# Shaping a helical minibinder against a cytochrome c domain

The target was a cytochrome c domain-containing protein from Campylobacterales. Its binding site combined helical segments with proline-containing loops and presented aromatic, small nonpolar and charged side chains.

Target sequence: MKKAGLIFLALLACALNANSKNADWLPKGESVGVFEYVPNNPMSPAAFSTIDSKTLNANQKKGQKIYSRWCEACHGEGMPGTNALAVVYKGQDIPALLEDRTDLSVDLVKVFVRYGKHSMPFFRKTEISDEELQYLGEYLSRNYK

The starting binder had 67 residues and three helices.

Starting sequence: QMEESEEYYELRRQFLQLLYLFNKKNGGISLSEVHSWMRRVMSADTPEEMRKEIEKVKEEMIKKLNQ

Predicted structure:
């Protein structure tokens, strides 16, 4: 019993030490959830749309904000939504980044947001209101052909 | 819906950076993981609540990396 108890404590200590080592991927800075901004850090992903808001009309600017809140986490560069679309469109002249598309109509955006598609979730009116969805649609359709 | 202050934009940038770093460290990130975390963080009513949710997500990421 004494030897078994010591072995159990040693195994627990090793597990706890392994846990602490897996935080080395976090930026140095203040407390949890807030990181020190490091301009021009090549390891930082784009946190915002690459589309210059000065090129947008008032409704499209509202749509860009909705996009950054609800869409960019999955559809930003290197994120799972973009990666999934890159597979779907492999070998086609269709961008995986939604902001680069020219084939997204307002109505098509509304369909995907309200009904989802495969692994893409749908969004409730309490998350994205009908008015906000119109603005999002106008943003994503700004180059629609 | 929450007004977009400078603090909101910085917190969102930090959350997206956290997702990116986890994606690289973990060797991938699933749509269900991003969706679940994003919905919690982006539904926060204030910057203070948003910080708290980002903190919880960071702890969950650390826990997942140790499994």
């Amino acid at each position: 019993m004494k030897k078994a108890g010591l072995i159990f404590l040693a195994l627990l200590a090793c597990a706890l030490n392994a846990n602490s080592k897996n935080a080395d991927w976090l930026p140095k800075g203040e407390s949890v959830g807030v990181f020190e901004y490091v301009p021009n850090n090549p390891m930082s992903p784009a946190a915002f749309s690459t589309i210059d808001s000065k090129t947008l009309n008032a409704n499209q600017k509202k749509g860009q904000k909705i996009y950054s809140r609800w869409c960019e986490a999955c559809h930003g560069e290197g994120m799972p939504g973009t990666n999934a679309l890159a597979v779907v469109y492999k070998g086609q002249d269709i961008p995986a980044l939604l902001e680069d598309r020219t084939d997204l109509s307002v109505d098509l955006v509304k369909v995907f947001v309200r009904y989802g598609k495969h692994s893409m979730p749908f969004f409730r009116k309490t998350e994205i209101s009908d008015e906000e969805l119109q603005y999002l649609g106008e943003y994503l359709s700004r180059n629609y052909k | 819906q929450m007004e977009e202050s400078e603090e909101y934009y910085e917190l969102r940038r930090q959350f997206l950076q956290l997702l990116y770093l986890f994606n690289k460290k973990n060797g991938g990130i699933s749509l269900s993981e991003v969706h679940s975390w994003m919905r919690r963080v982006m539904s926060a009513d204030t910057p203070e609540e948003m910080r708290k949710e980002i903190e919880k997500v960071k702890e969950e990421m650390i826990k997942k990396l140790n499994q």

All structures and effects described here were predicted by computation, and none was checked in the laboratory. Each trial made one substitution in the template, meaning the best design up to that point, and was compared with it.

## The contacts around target Asn22 and Trp25

Trial 1 changed binder lysine 25 to tyrosine. The lysine had formed a salt bridge with target Asp24 and rested against Trp25. Predicted binding was reduced. The binder shifted, the tyrosine met target Val34, and binder Leu21 lost its contact with target Trp25. A rigid, neutral ring probably could not fit where the flexible, charged lysine had lain.

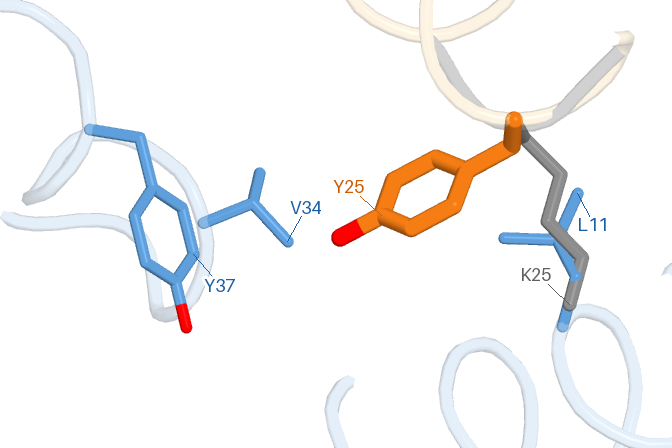
Lysine 25 (gray) to tyrosine (orange), with target Leu11, Val34 and Tyr37 in blue and the old binder laid onto the new pose. Dashes in these pictures mark polar contacts in a single prediction; the text goes by what most predictions agree on, which may be fewer bonds.

Trial 2 changed binder asparagine 66 to tyrosine, removing an amide that had hydrogen-bonded to target Asn19 and Asn22. This substitution was expected to reduce affinity. The tyrosine found no stable partner, and binder contacts with target Asp24, Trp25 and Leu26 were also lost. The compact amide had likely helped anchor the end of helix 3.

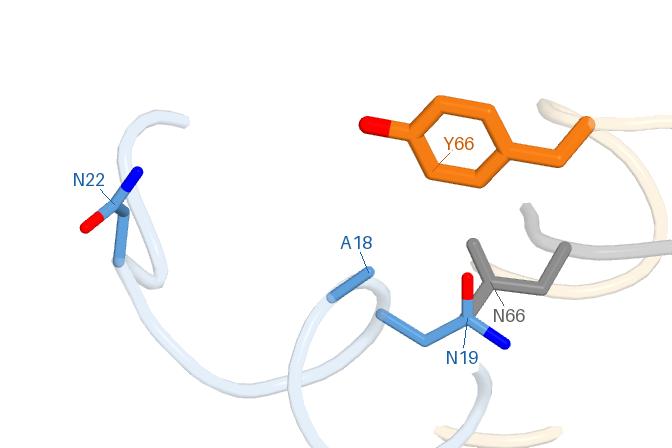
Asparagine 66 to tyrosine, beside target Ala18, Asn19 and Asn22.

## The helix bearing target Trp70 and the loops beside it

In trial 3, the substitution was binder methionine 38 to threonine, on helix 2. The methionine had touched target Trp70, Ala73 and Phe123. Predicted binding improved, and this design became the template. Threonine touched only Ala73, while binder Glu3 gained a salt bridge to target Arg69 and binder Gln17 reached target Met43. A smaller side chain may have let the whole binder settle more comfortably.

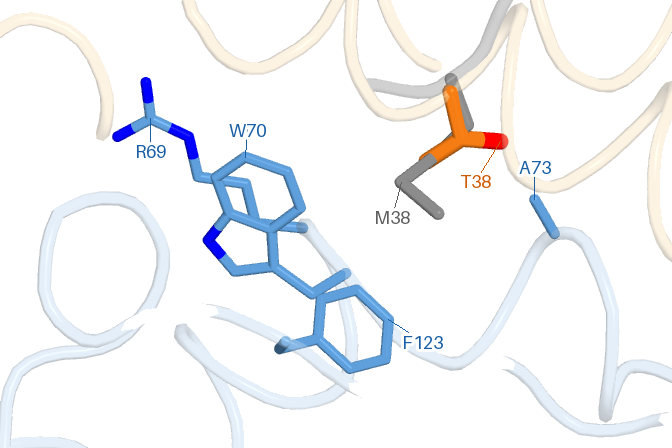
Methionine 38 to threonine, with target Arg69, Trp70, Ala73 and Phe123.

Trial 4 changed binder arginine 13 to lysine on helix 1, where the arginine had lain against target Phe48. Predicted binding was essentially unchanged, so arginine stayed. The lysine only grazed target Pro45, and the binder lost salt bridges to target Arg69 and Glu72, which suggested that these contacts contributed little.

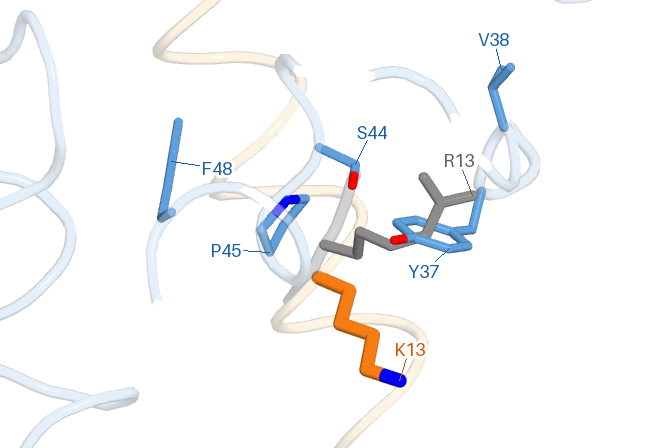
Arginine 13 to lysine, near target Tyr37, Pro45 and Phe48.

Trial 5 reversed a charge on helix 1, changing binder glutamate 10 to lysine. The glutamate had touched target Tyr37. Expected affinity stayed about the same, and the template was kept. The lysine made no lasting target contact, so this position probably lay too near the edge for its charge to matter.

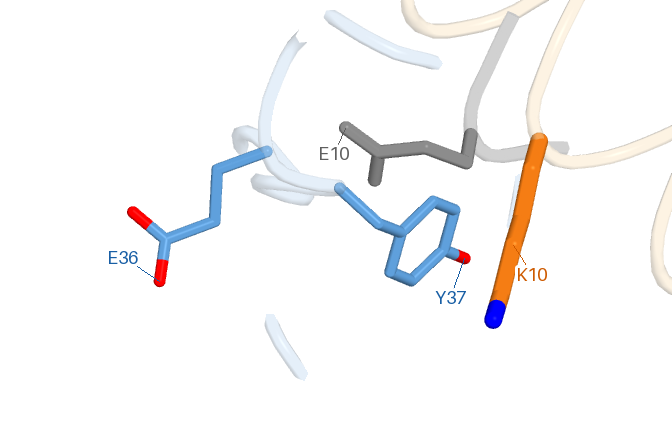
Glutamate 10 to lysine, with target Glu36 and Tyr37.

Trial 6 changed binder methionine 42 to aspartate on helix 2. The methionine had packed against target Arg69 and Trp70, and its backbone had hydrogen-bonded to Arg69. Predicted binding was sharply reduced. The binder could not be placed reliably, leaving no new contacts to interpret. Despite the nearby arginine, a short carboxylate was probably a poor replacement for nonpolar packing, since burying a charge means stripping away its water.

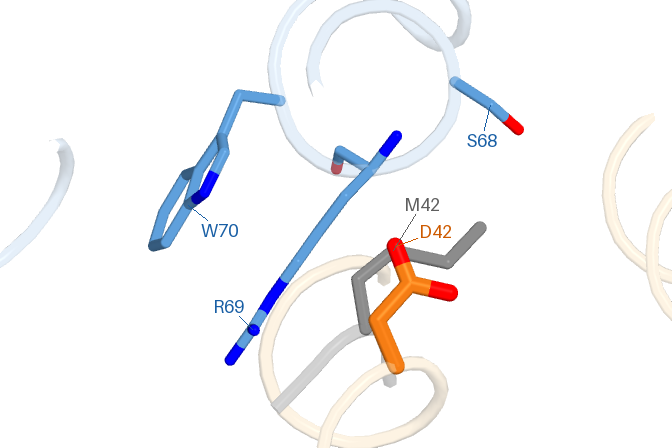
Methionine 42 to aspartate, with target Ser68, Arg69 and Trp70.

Trial 7 changed binder threonine 38 to phenylalanine at its contact with target Ala73. The substitution was expected to reduce affinity greatly. No dependable arrangement of the complex emerged, so crowding by the rigid ring was a plausible cause that the contacts could not confirm.

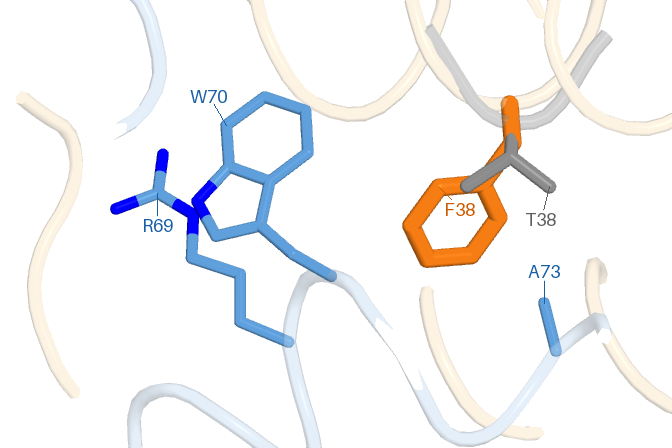
Threonine 38 to phenylalanine, beside target Arg69, Trp70 and Ala73.

Trial 8 changed binder tyrosine 20 to arginine on helix 1. The tyrosine had only brushed target Met79. This change was expected to enhance affinity and joined Thr38 in the template. The arginine lightly touched target Ala46, Gly76, Glu77 and Met79. A flexible, positive side chain may have suited the loop carrying acidic Glu77, although no salt bridge appeared there.

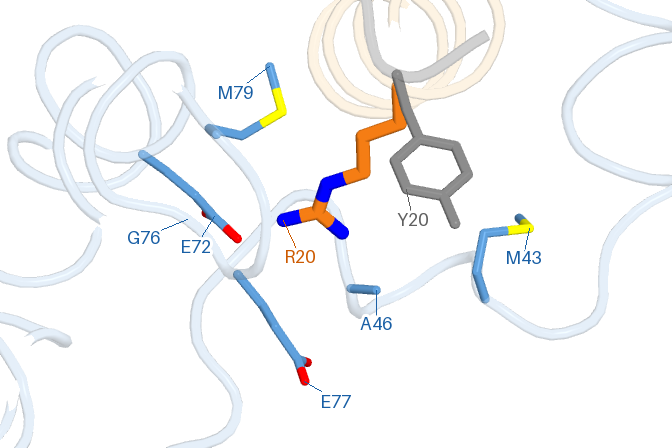
Tyrosine 20 to arginine, among target Ala46, Gly76, Glu77 and Met79.

Trial 9 changed binder arginine 12 to leucine, also on helix 1. The arginine had hydrogen-bonded to target Ser68 and the Lys65 backbone, while lying against the similarly charged Arg69. Predicted binding hardly moved, and arginine was retained. Leucine packed against Ser68 and Arg69, and binder Met42 lost its backbone hydrogen bond. Relief from charge repulsion may have offset the lost bonds.

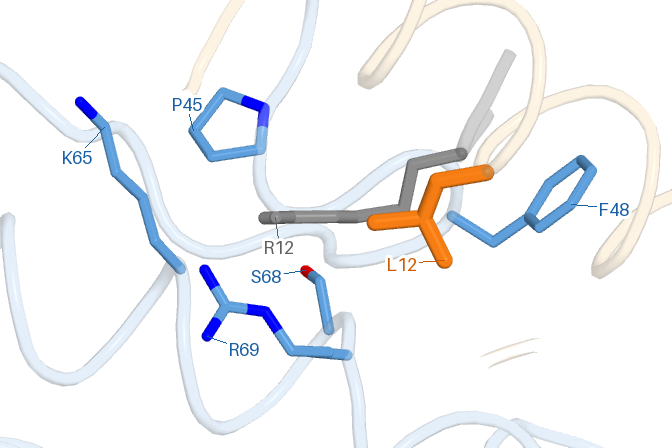
Arginine 12 to leucine, with target Lys65, Ser68 and Arg69.

Trial 10 changed binder methionine 42 to tryptophan, at the contact with target Arg69 and Trp70. A large reduction in predicted binding followed. The tryptophan touched both residues and hydrogen-bonded to the Arg69 backbone, but binder Leu16 left target Glu72, and binder Leu19 and Thr38 left target Ala73. The bulky ring probably propped the surfaces apart.

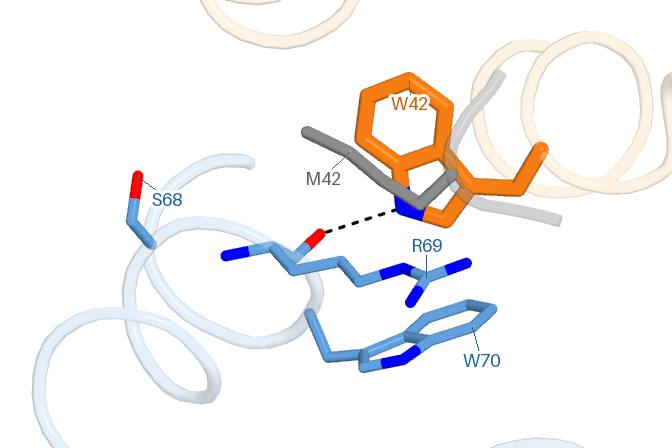
Methionine 42 to tryptophan, against target Ser68, Arg69 and Trp70.

## The flank formed by binder helices 1 and 3

Trial 11 changed binder tyrosine 9 to valine, at a helix 1 position with no consistent target contact. Predicted binding was about the same, and the substitution was not kept. Valine also found no partner, as would be expected of a position outside the main interface.

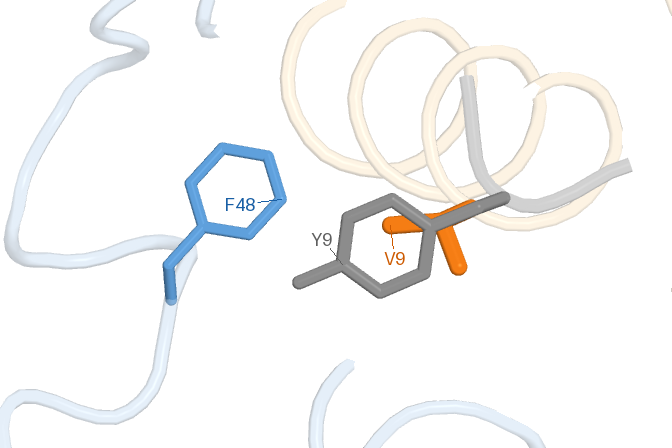
Tyrosine 9 to valine, shown with target Phe48.

In trial 12, the substitution was binder lysine 58 to arginine on helix 3. The lysine had leaned on target Leu26. Predicted binding was reduced. Arginine merely skimmed target Trp25, binder Phe22 lost contact with that ring, and the salt bridge from binder Lys25 to target Asp24 disappeared. Since the charge was preserved, the broader guanidinium group likely disturbed local packing.

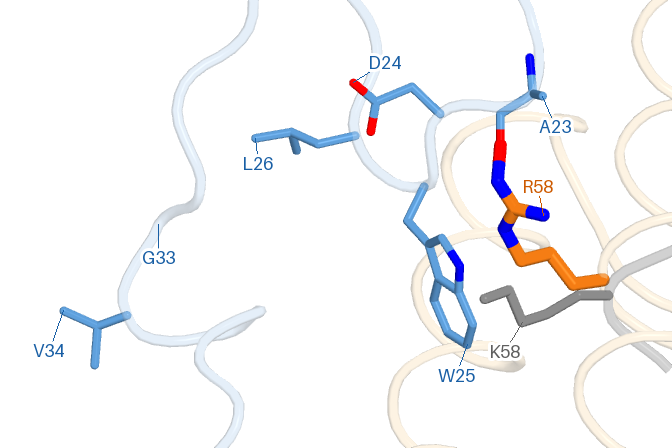
Lysine 58 to arginine, near target Asp24, Trp25 and Leu26.

Trial 13 changed binder leucine 18 to isoleucine on helix 1, where the leucine had touched target Trp25. Expected affinity was little altered, so leucine remained. Isoleucine met target Phe35 instead, and the binder gained contacts with target Val38 and Pro45. These may have balanced losses around target Asn22, Asp24 and Trp25.

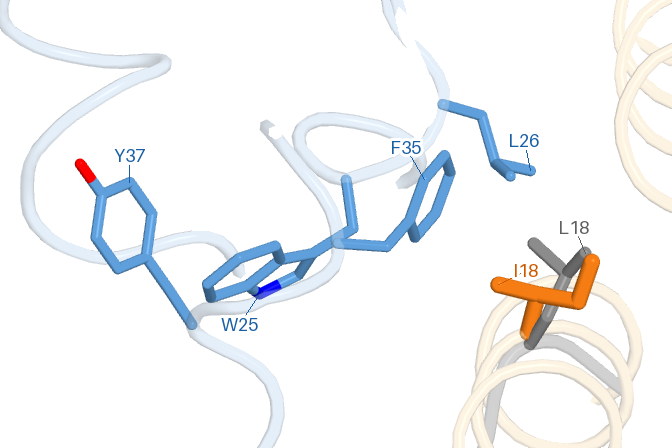
Leucine 18 to isoleucine, with target Trp25, Leu26, Phe35 and Tyr37.

## The surface from target Arg69 to Pro80

Trial 14 changed binder threonine 38 to tyrosine. The threonine had rested on target Ala73. Predicted binding was greatly reduced. Tyrosine touched target Arg69, Trp70 and Ala73 and hydrogen-bonded to the Arg69 backbone, but binder Leu16 and Leu19 lost target Glu72 and Ala73, respectively. The ring apparently made its own contacts at its neighbors' expense.

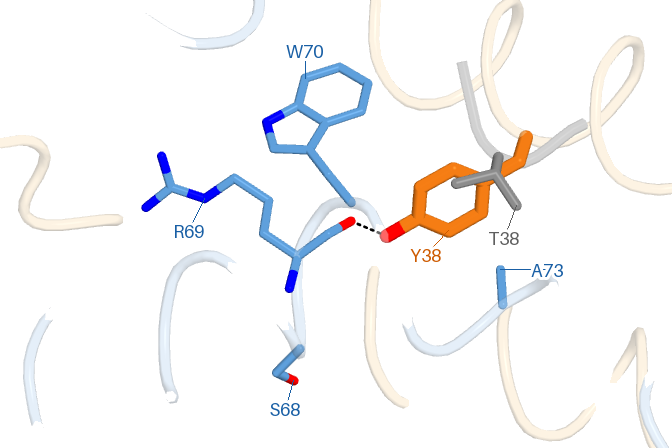
Threonine 38 to tyrosine, with target Ser68, Arg69, Trp70 and Ala73.

Trial 15 changed binder threonine 38 to isoleucine, at the same contact with target Ala73. This was expected to reduce affinity strongly. Isoleucine touched target Trp70 and Ala73, while binder Leu19 lost target Ala73 and binder Val34 lost target Pro80. Taken together, the variants suggested a tight space that suited threonine, to which flexible methionine could adapt better than a ring or a larger branched chain.

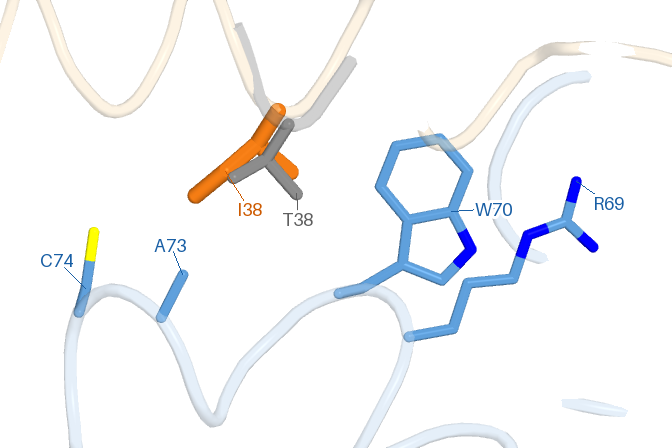
Threonine 38 to isoleucine, beside target Trp70, Ala73 and Cys74.

Trial 16 changed binder methionine 42 to phenylalanine, replacing the side chain that lay across target Arg69 and Trp70. Predicted binding fell steeply. Phenylalanine kept the packing and backbone hydrogen bond with Arg69 but missed Trp70, and binder Leu19 lost target Ala73. With aspartate and tryptophan also disfavored, the position seemed to need a slender, flexible, nonpolar chain.

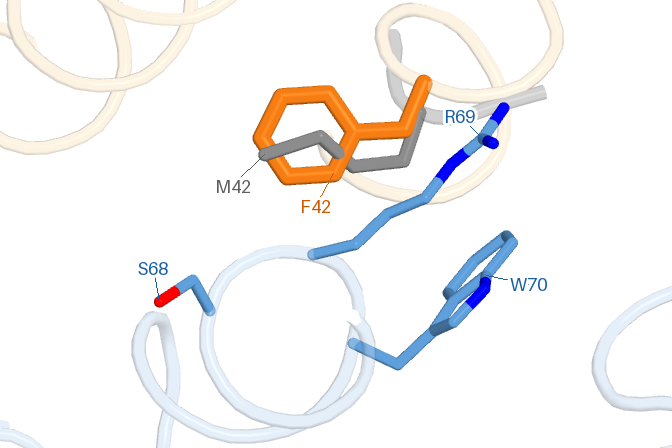
Methionine 42 to phenylalanine, with target Ser68, Arg69 and Trp70.

Trial 17 changed binder glutamate 4 to phenylalanine in the N-terminal loop, where the glutamate had no persistent target contact in this template. Predicted binding was effectively unchanged, and glutamate stayed. The ring made only glancing contact with target Arg69, probably too little to matter.

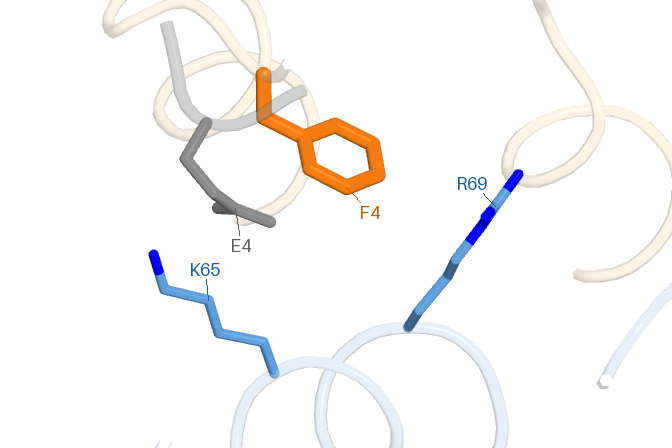
Glutamate 4 to phenylalanine, near target Lys65 and Arg69.

Trial 18 changed binder valine 34 to phenylalanine on helix 2. The valine had nestled among target Ala73, Cys74 and Pro80. Expected affinity was much reduced. The ring kept those partners and added target Met79, but binder Leu16 and Leu19 again lost target Glu72 and Ala73. Extra bulk on helix 2 had probably disturbed the seating of helix 1.

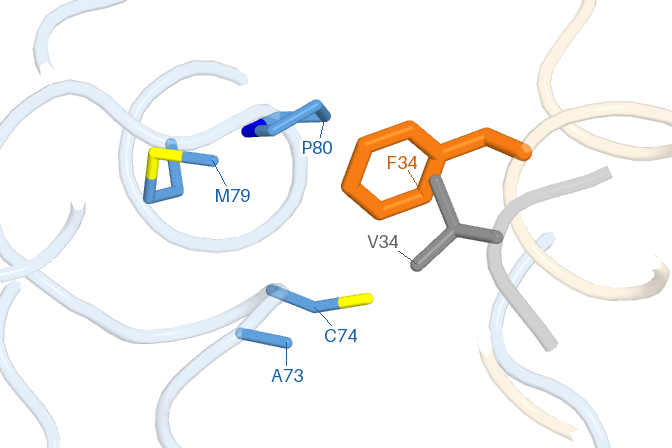
Valine 34 to phenylalanine, among target Ala73, Cys74, Met79 and Pro80.

Trial 19 changed binder leucine 19 to valine on helix 1. The leucine had touched target Ala73. Predicted binding was improved, and valine was carried forward. It packed against target Met79, as binder Leu16 now did too, while binder Arg20 reached target Gly78. The shorter side chain likely let helix 1 fit closer to this loop. Binder positions 19 and 38 both gave up target Ala73, so losing those contacts in earlier trials had probably been a symptom of poor fit rather than its cause.

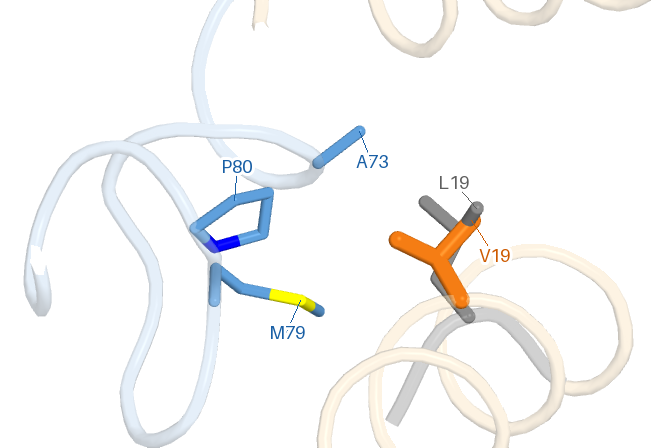
Leucine 19 to valine, with target Ala73, Met79 and Pro80.

## The whole interface

The best design combined methionine 38 to threonine, tyrosine 20 to arginine and leucine 19 to valine. Its predicted binding was greatly improved over the start, and its interface was modelled with confidence.

Final sequence: QMEESEEYYELRRQFLQLVRLFNKKNGGISLSEVHSWTRRVMSADTPEEMRKEIEKVKEEMIKKLNQ

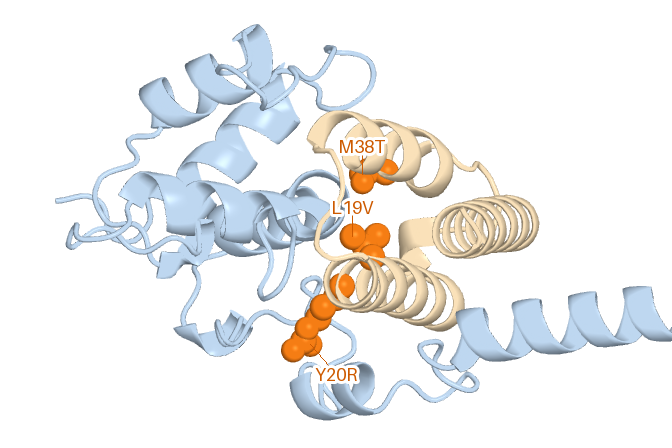
The final complex, with the target pale blue, the binder pale orange and the substituted binder side chains Val19, Arg20 and Thr38 as orange spheres.

At the center of the site, the predictions favored compact side chains: binder Val19 against target Met79, binder Val34 against target Ala73, Cys74 and Pro80, and binder Thr38 against target Trp70. Beside them, binder position 42 did best with flexible, nonpolar methionine lying across target Arg69 and Trp70. At binder position 20, arginine was preferred to tyrosine and ended up against target Phe48, Gly78 and Met79. Binder Leu16 and the salt bridge from binder Arg39 to target Glu127 also belonged to the modelled interface, but neither position was varied.

On the flank, nonpolar side chains from binder helices 1 and 3 gathered around target Trp25. There the predictions favored keeping the binder's slender lysines at 25 and 58, and its hydrogen-bonding Asn66 beside target Asn22. Binder positions 4, 9, 10, 12, 13 and 18 each tolerated the one substitution tried, without predicted gain.

The predictions weighed most heavily against aromatic rings at binder positions 34, 38 and 42, isoleucine at 38 and aspartate at 42. This target appeared to favor side chains that let binder helices 1 and 2 sit against it together, even where a larger residue could make more contacts of its own.